# Mutations in an antibody Fv modelled against a Brevundimonas SPOR domain-containing protein

Target sequence: PAREPARTAARAPAGRWAVQVGAFRDEKVANDWLTELNRRFRTQFAAAERNVQTAGDWYRSRFTGLTETGAKSACEALAERRVTCMVIGPD

Starting Fv, with heavy (HC) and light (LC) chains each numbered sequentially: VH: EVQLQQSGVELVRAGSSVKMSCKASGYTFTNSESNWVKQRPGQGLEWIGYNYPGNGNIAYNEKFKGKTTLTVDKSSSTAYMQLRSLTSEDSAVYFCARQNKNMTPGYLDYWGQGTTLTVSS VL: DIQMTQIPSSLSASLGDRVSISCRASQDVYNLLNWYQQKPDGTIKLLIYFTRLLQSGVPSRFSGSGSGTDYSLTISNLEQEDIATYFCQQSESNIWTFGGGTKLEIK

The predicted pose of the binder on its target:
């Protein structure tokens, strides 16, 4: 029968946390912003996915797939450079 | 409607200090940075620094650190800039301008009308 | 500090013309490049932020473009009200800097 699951195989996906770094009325701009921030803050976002979330009239620029600690430290780094950053928890 | 109303013209003697004001209306004062910009006659624009009443952060362009003090009064939604030890090099128009912290990237979306400072010897 | 170089420093053009103003940064500013208009009475308004986004109320004859270190502002169908000095500004660094300005006159 099945052997005991490997400890690493039961690990949840790396992150359910995200950061929102902008909101724009133009989808291309929302994506461009993520591209520029990913280039500039590579360490903070290396393991993140870039997503643009539609919310009403807005396109929200988000880095997803972060751990709680990763999201909070990313926003700290962005705040040092006066870049807007909002931590978004799971849900 | 967002408005930034600056205090009036200042004519002051060299060596003295001046404090000018920038009264904000039409937005939540604590959600925006109040920035200050200098323009000498016929010259370009120099960023002086900002004060963010939302968390109390203040930063200065290094060129202005010994010259300027930035303060705010949250109850009156007013930002202040004090210039000390005035010289003729301080004669300029000084603008306050807003950066809305709810929007990125950084930019100065509304500007006051400017305060003209003339320093006489 | 990031040096911002605007060319030309002054410009004379006719009503209805299309003009462009160049702004070069001494290093990459990651599209964090804004344009401001200063009218002859001294008042300043934001025109364009993040390289190409128009501020509310700005006519569509204004446009911006560029990336990296090289940016431009283009004004199509020049009107009398466009007499002004135009400034670029980078917001990438902790010390924000402006270009030297371009004074536009209409002959």

All structures and binding effects here are model predictions, which experiments might not bear out.

## LC Y30G/N31D/S93V

This design was predicted to bind far worse than the starting Fv. LC Tyr30 had rested against target Arg39 and Arg40, LC Asn31 against target Glu36, and LC Ser93 had grazed target Arg81. The mutant could not be placed reliably, but losing the ring and putting an acid beside Glu36 were both plausible costs.

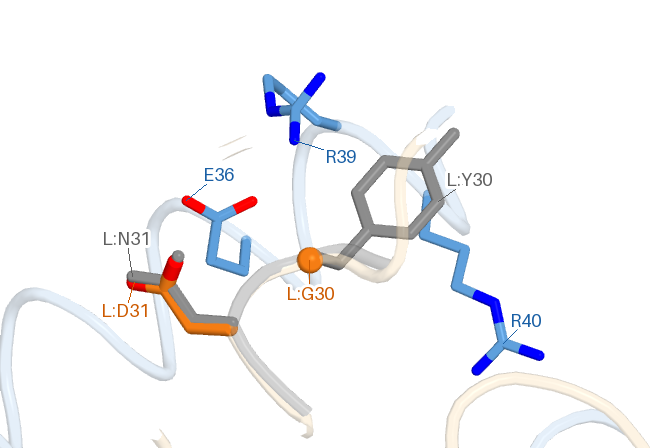
LC Y30G/N31D overlaid on the earlier pose, with old side chains gray, new ones orange and target Glu36, Arg39 and Arg40 blue. These views use one predicted model apiece and draw its polar contacts as dashes; the text counts only contacts that most of the models share.

## HC N57K

Predicted affinity was lower with HC N57K. Asn57, in CDR-H2, had no consistent target contact, and the mutant's binding position was uncertain, so the contacts offered no explanation.

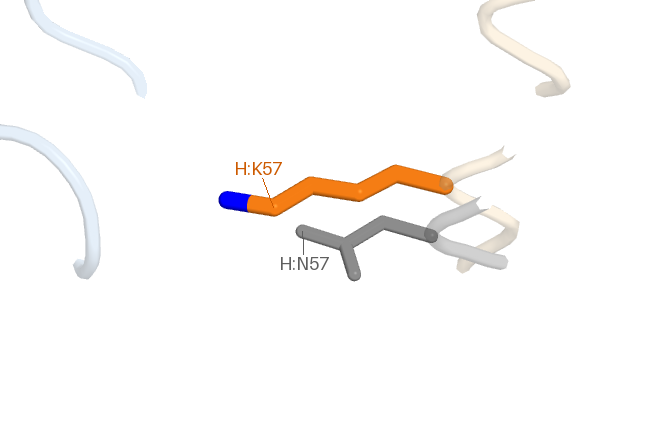
HC N57K, with no target residue near enough to draw.

## LC N31K

LC N31K was expected to be a stronger binder and became the current lead. The lysine in CDR-L1 kept asparagine's contact with target Glu36 and added a salt bridge to target Asp32, displacing that of LC Arg52 in this model. A positive charge probably suited this acidic stretch of helix.

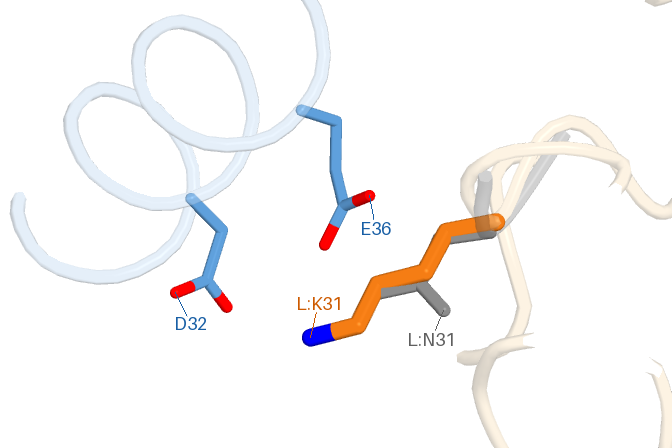
LC N31K with target Asp32 and Glu36.

## LC D28V/F50L/N94R

Against the new lead, predicted affinity was much lower. The mutations removed the salt bridge from LC Asp28 to target Arg39 and the LC Phe50 ring covering target Val29, Asp32 and Trp33. They also put arginine at LC 94, near target Glu80, Arg81 and Arg82. No dependable complex emerged, and the effects could not be separated.

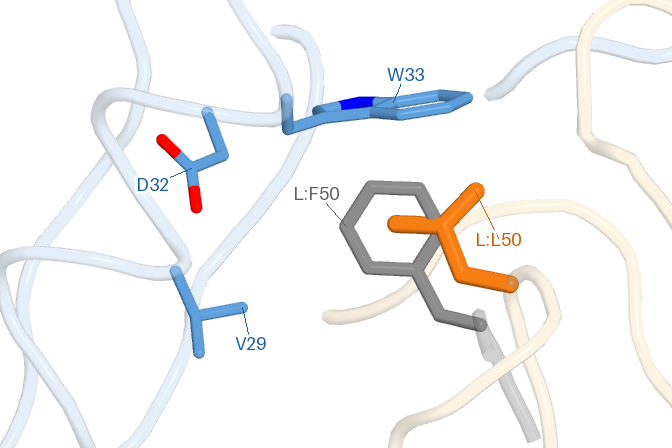
LC F50L with target Val29, Asp32 and Trp33.

## HC K101H with LC Y30K

This pair was predicted to bind far worse. HC Lys101 had hydrogen-bonded to target Thr84 through its backbone, which histidine could in principle also do. Lysine at LC 30 replaced a ring with a positive charge beside target Arg39 and Arg40. Repulsion was plausible, though the mutant's placement was too uncertain to tell.

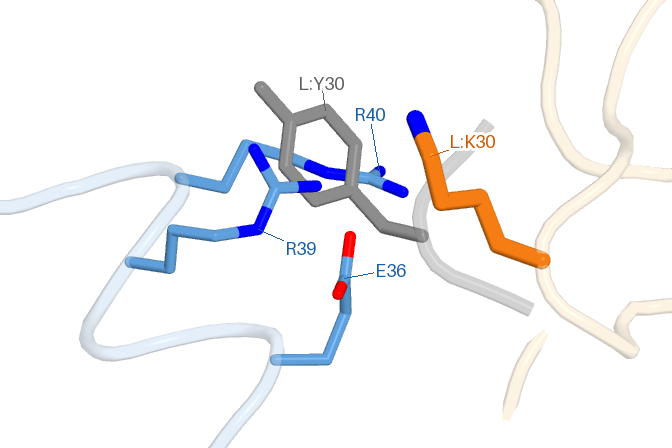
LC Y30K with target Glu36, Arg39 and Arg40.

## HC T104P/P105L

The double mutant was predicted to bind better and took over as the current lead. In CDR-H3, Thr104 had contacted target Trp33, whereas Pro104 lay against target Gly22 and Phe24. HC Leu105 retained the old proline's contacts with target Phe24 and Trp33. The more hydrophobic loop may have fitted this aromatic patch more closely, although neither mutation was tested alone.

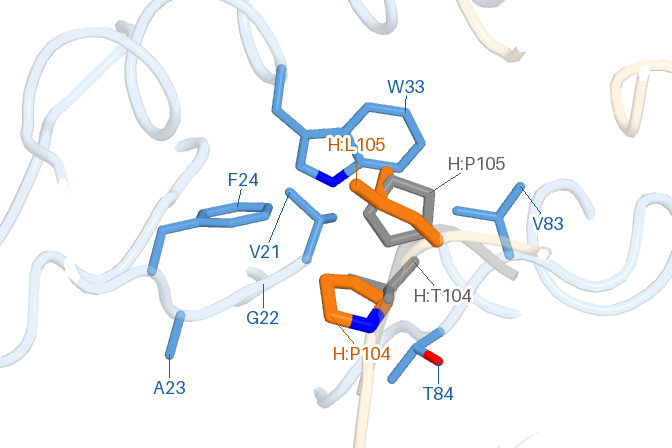
HC T104P/P105L with target Val21 to Phe24, Trp33, Val83 and Thr84.

## LC R52Y

Predicted affinity was much higher with LC R52Y, which was carried forward. In the lead's model, this CDR-L2 arginine again formed a salt bridge with target Asp32, but it also sat near the positive target Lys28. Tyrosine hydrogen-bonded to Asp32 and leaned against target Val29. It probably helped by keeping a polar link while exchanging repulsion for nonpolar contact.

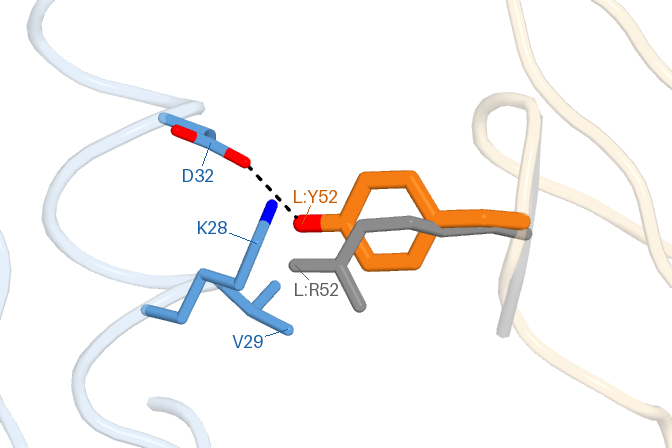
LC R52Y with target Lys28, Val29 and Asp32.

## LC F50V

LC F50V was expected to be a much weaker binder than the current lead. Phenylalanine had spanned target Val29, Asp32 and Trp33, while valine reached only Trp33. It was apparently too small to cover this helical face, and a new contact between LC Leu53 and target Phe24 did not compensate.

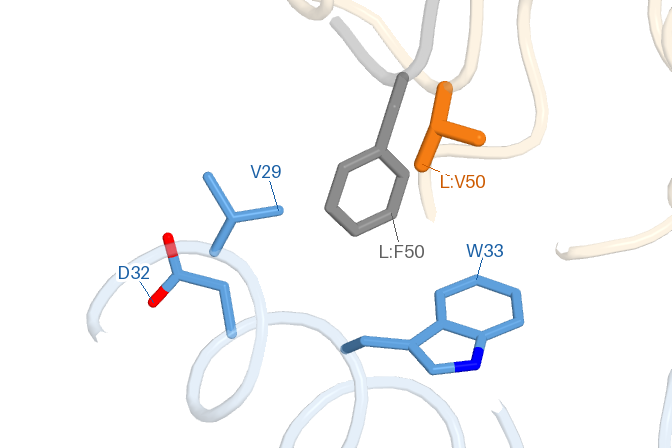
LC F50V with target Val29, Asp32 and Trp33.

## HC N35S with LC Y30W/L32P

This combination was predicted to bind far worse. Neither residue at HC 35 steadily engaged the target, and LC Pro32 touched target Trp33 as leucine had. The pose shifted, however: LC Trp30 left target Arg39 and met Trp33, Arg40, Phe41, Arg81 and Val83. The LC Asp28 salt bridge to Arg39 and the LC Glu92 backbone hydrogen bond to Arg40 were lost, suggesting that the rearrangement cost more than it gained.

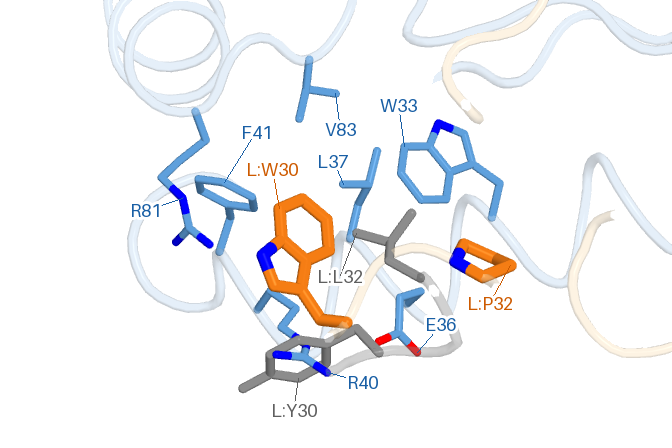
LC Y30W/L32P with target Trp33, Glu36, Leu37, Arg40, Phe41, Arg81 and Val83.

## LC F50R

Arginine at LC 50 gave a much lower predicted affinity. Although it might have paired with target Asp32, no reliable binding arrangement was found. As with valine, the likely problem was losing the flat, nonpolar ring over target Val29 and Trp33.

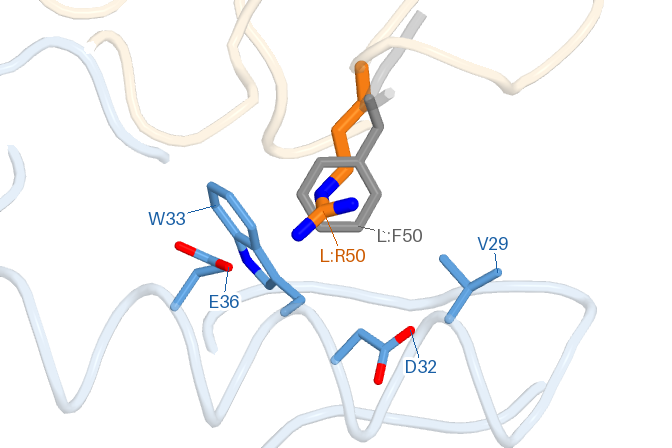
LC F50R with target Val29, Asp32, Trp33 and Glu36.

## HC P104M

Predicted affinity was essentially unchanged, and Pro104 stayed. Methionine preserved contact with target Gly22 and Phe24 but lost the contact proline now made with target Trp33, while LC Glu92 gained a backbone hydrogen bond to target Arg81. The position seemed to accept either nonpolar shape.

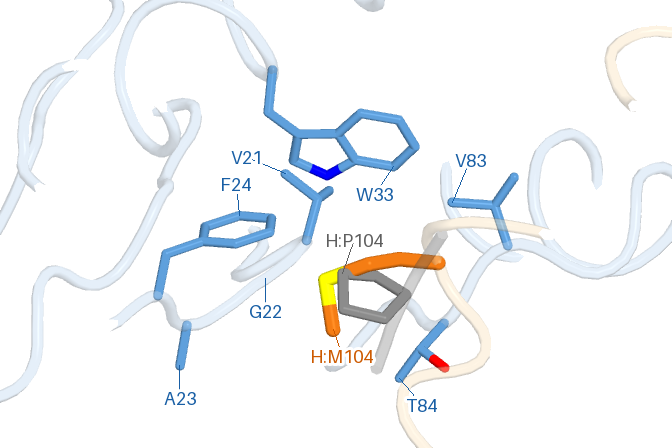
HC P104M with target Val21 to Phe24, Trp33, Val83 and Thr84.

## HC E33Q/M103D with LC E92D

This design was expected to be a stronger binder and became the current lead. HC Gln33 gave up glutamate's salt bridge to target Arg82, and HC Asp103 only brushed target Phe24, where methionine had rested. In CDR-L3, Asp92 lost a backbone hydrogen bond to target Arg40 but formed salt bridges to both Arg40 and Arg81, where glutamate had bridged only Arg40 in the lead. Target Arg82 also lost a hydrogen bond from HC Gln99 while gaining side-chain contact and a backbone hydrogen bond from LC Asn94. No single mutation could be credited.

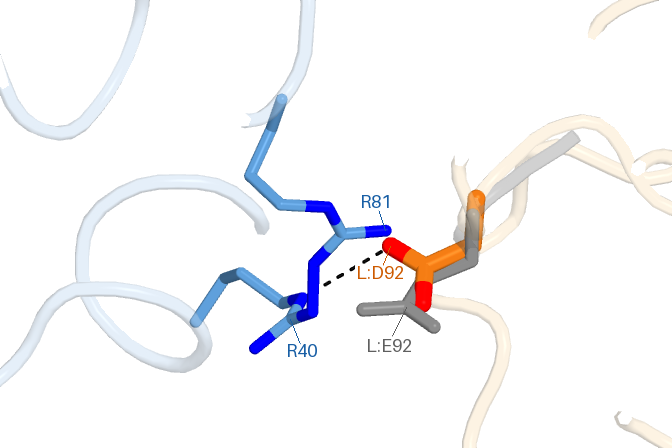
LC E92D with target Arg40 and Arg81.

## HC Y50W with LC Y30S/Y52D

Replacing these tyrosines gave a design predicted to bind far worse. HC Trp50 lost tyrosine's hydrogen bond and close contact with target Arg82. LC Ser30 hydrogen-bonded to target Arg40 but no longer reached Arg39. LC Asp52 left target Val29 and Asp32 and only skimmed Lys28. Any of these losses could have contributed.

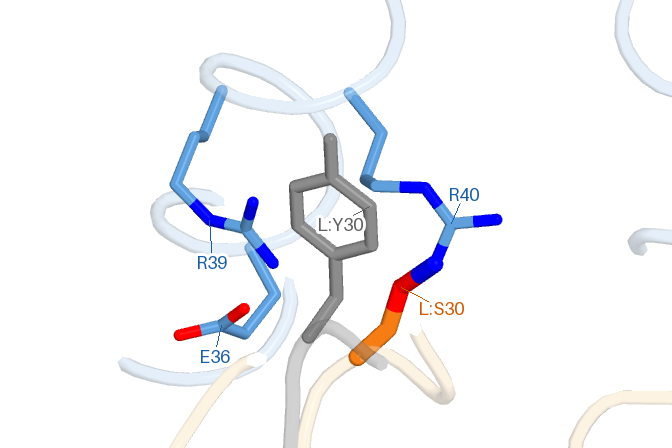
LC Y30S with target Glu36, Arg39 and Arg40.

## HC Y50D with LC Y30W

Predicted affinity was much lower for this pair. HC Asp50 replaced the ring contact and hydrogen bond to target Arg82 with a salt bridge, while LC Trp30 still met target Arg39 and Arg40. LC Asn94 lost its hydrogen bond to the target Glu80 backbone. Charge pairing may have been a poor substitute for the ring, though the bulkier tryptophan could also have been responsible.

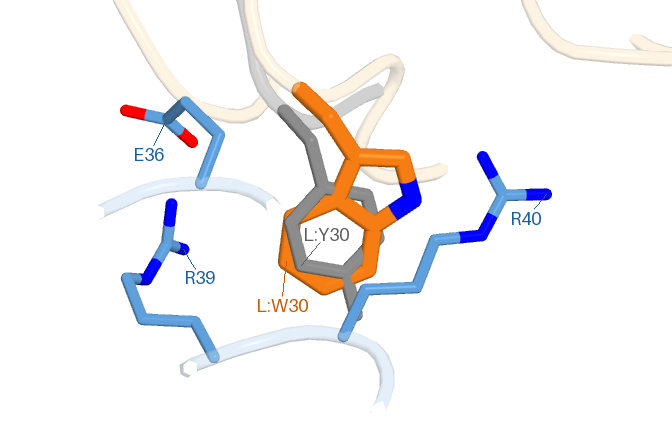
LC Y30W with target Glu36, Arg39 and Arg40.

## LC D92E

The reversion was predicted to bind about as well as the current lead, which kept Asp92. Glutamate maintained the salt bridges to target Arg40 and Arg81 and regained the backbone hydrogen bond to Arg40. Either acid appeared adequate, suggesting that the earlier gain owed more to HC E33Q/M103D.

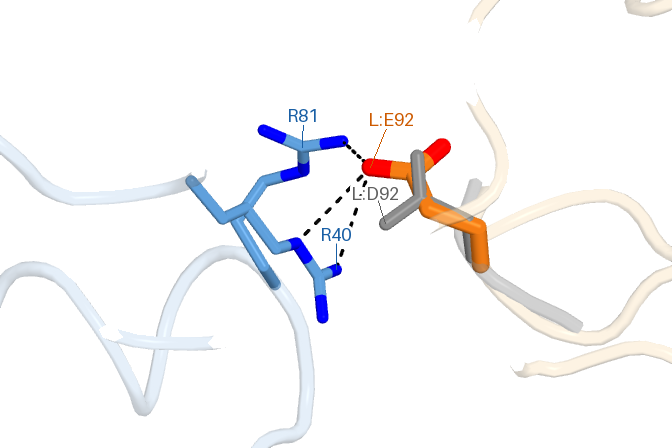
LC D92E with target Arg40 and Arg81.

## HC L105M

HC L105M was expected to be a weaker binder and was not retained. Methionine contacted target Phe24 and Trp33, just as leucine had. Nearby, LC Phe50 lost target Val29 and gained Glu36, and LC Leu32 reached target Arg40. Branched leucine may have seated the interface better, but the contacts did not settle this.

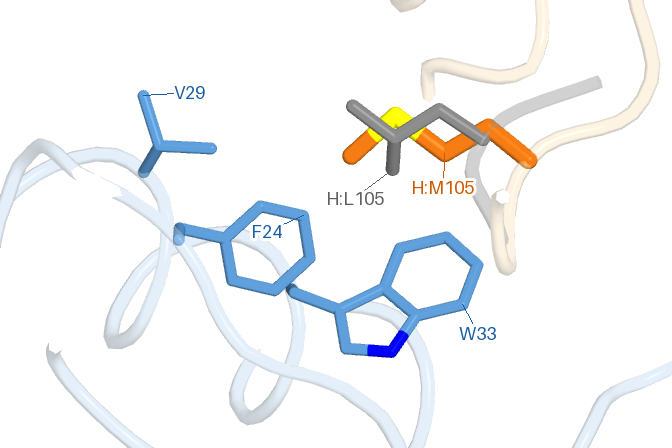
HC L105M with target Phe24, Val29 and Trp33.

## The final design and the target's preferences

The best design combined HC E33Q/M103D/T104P/P105L with LC N31K/R52Y/E92D. It had a confidently modelled interface and was predicted to bind far better than the starting Fv.

Final sequence: VH: EVQLQQSGVELVRAGSSVKMSCKASGYTFTNSQSNWVKQRPGQGLEWIGYNYPGNGNIAYNEKFKGKTTLTVDKSSSTAYMQLRSLTSEDSAVYFCARQNKNDPLGYLDYWGQGTTLTVSS VL: DIQMTQIPSSLSASLGDRVSISCRASQDVYKLLNWYQQKPDGTIKLLIYFTYLLQSGVPSRFSGSGSGTDYSLTISNLEQEDIATYFCQQSDSNIWTFGGGTKLEIK

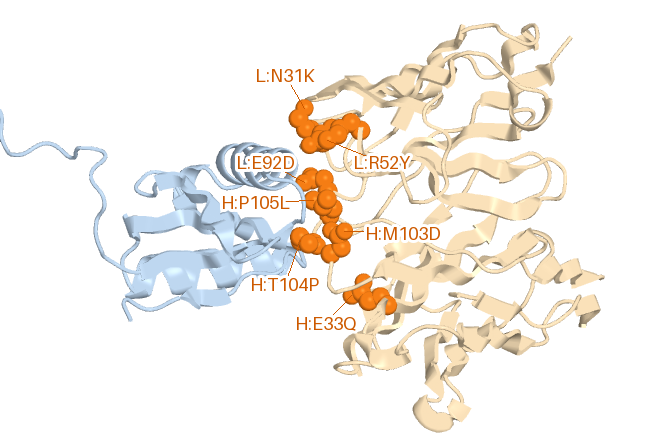
The final complex, with the target pale blue, the Fv pale orange and mutated side chains as orange spheres.

The predictions favored nonpolar coverage of target Phe24, Val29 and Trp33: proline or methionine at HC 104, leucine over methionine at HC 105, and phenylalanine at LC 50. Along the adjoining helix, they favored lysine at LC 31 near target Asp32 and Glu36, and tyrosine at LC 52, which bonded to Asp32 without bringing a positive charge toward target Lys28.

The target's arginines were best met by acids and rings together. Either acid served at LC 92 against Arg40 and Arg81, while LC Asp28 paired with Arg39. LC Tyr30 covered Arg39 and Arg40, and HC Tyr50 and LC Asn94 held Arg82. Every design replacing either of these tyrosines had much lower predicted affinity, although each carried other mutations too.

The predictions argued against valine or arginine at LC 50 and, for unclear reasons, lysine at HC 57. They also gave no support to trading an interface ring for a charged side chain, even where a salt bridge resulted.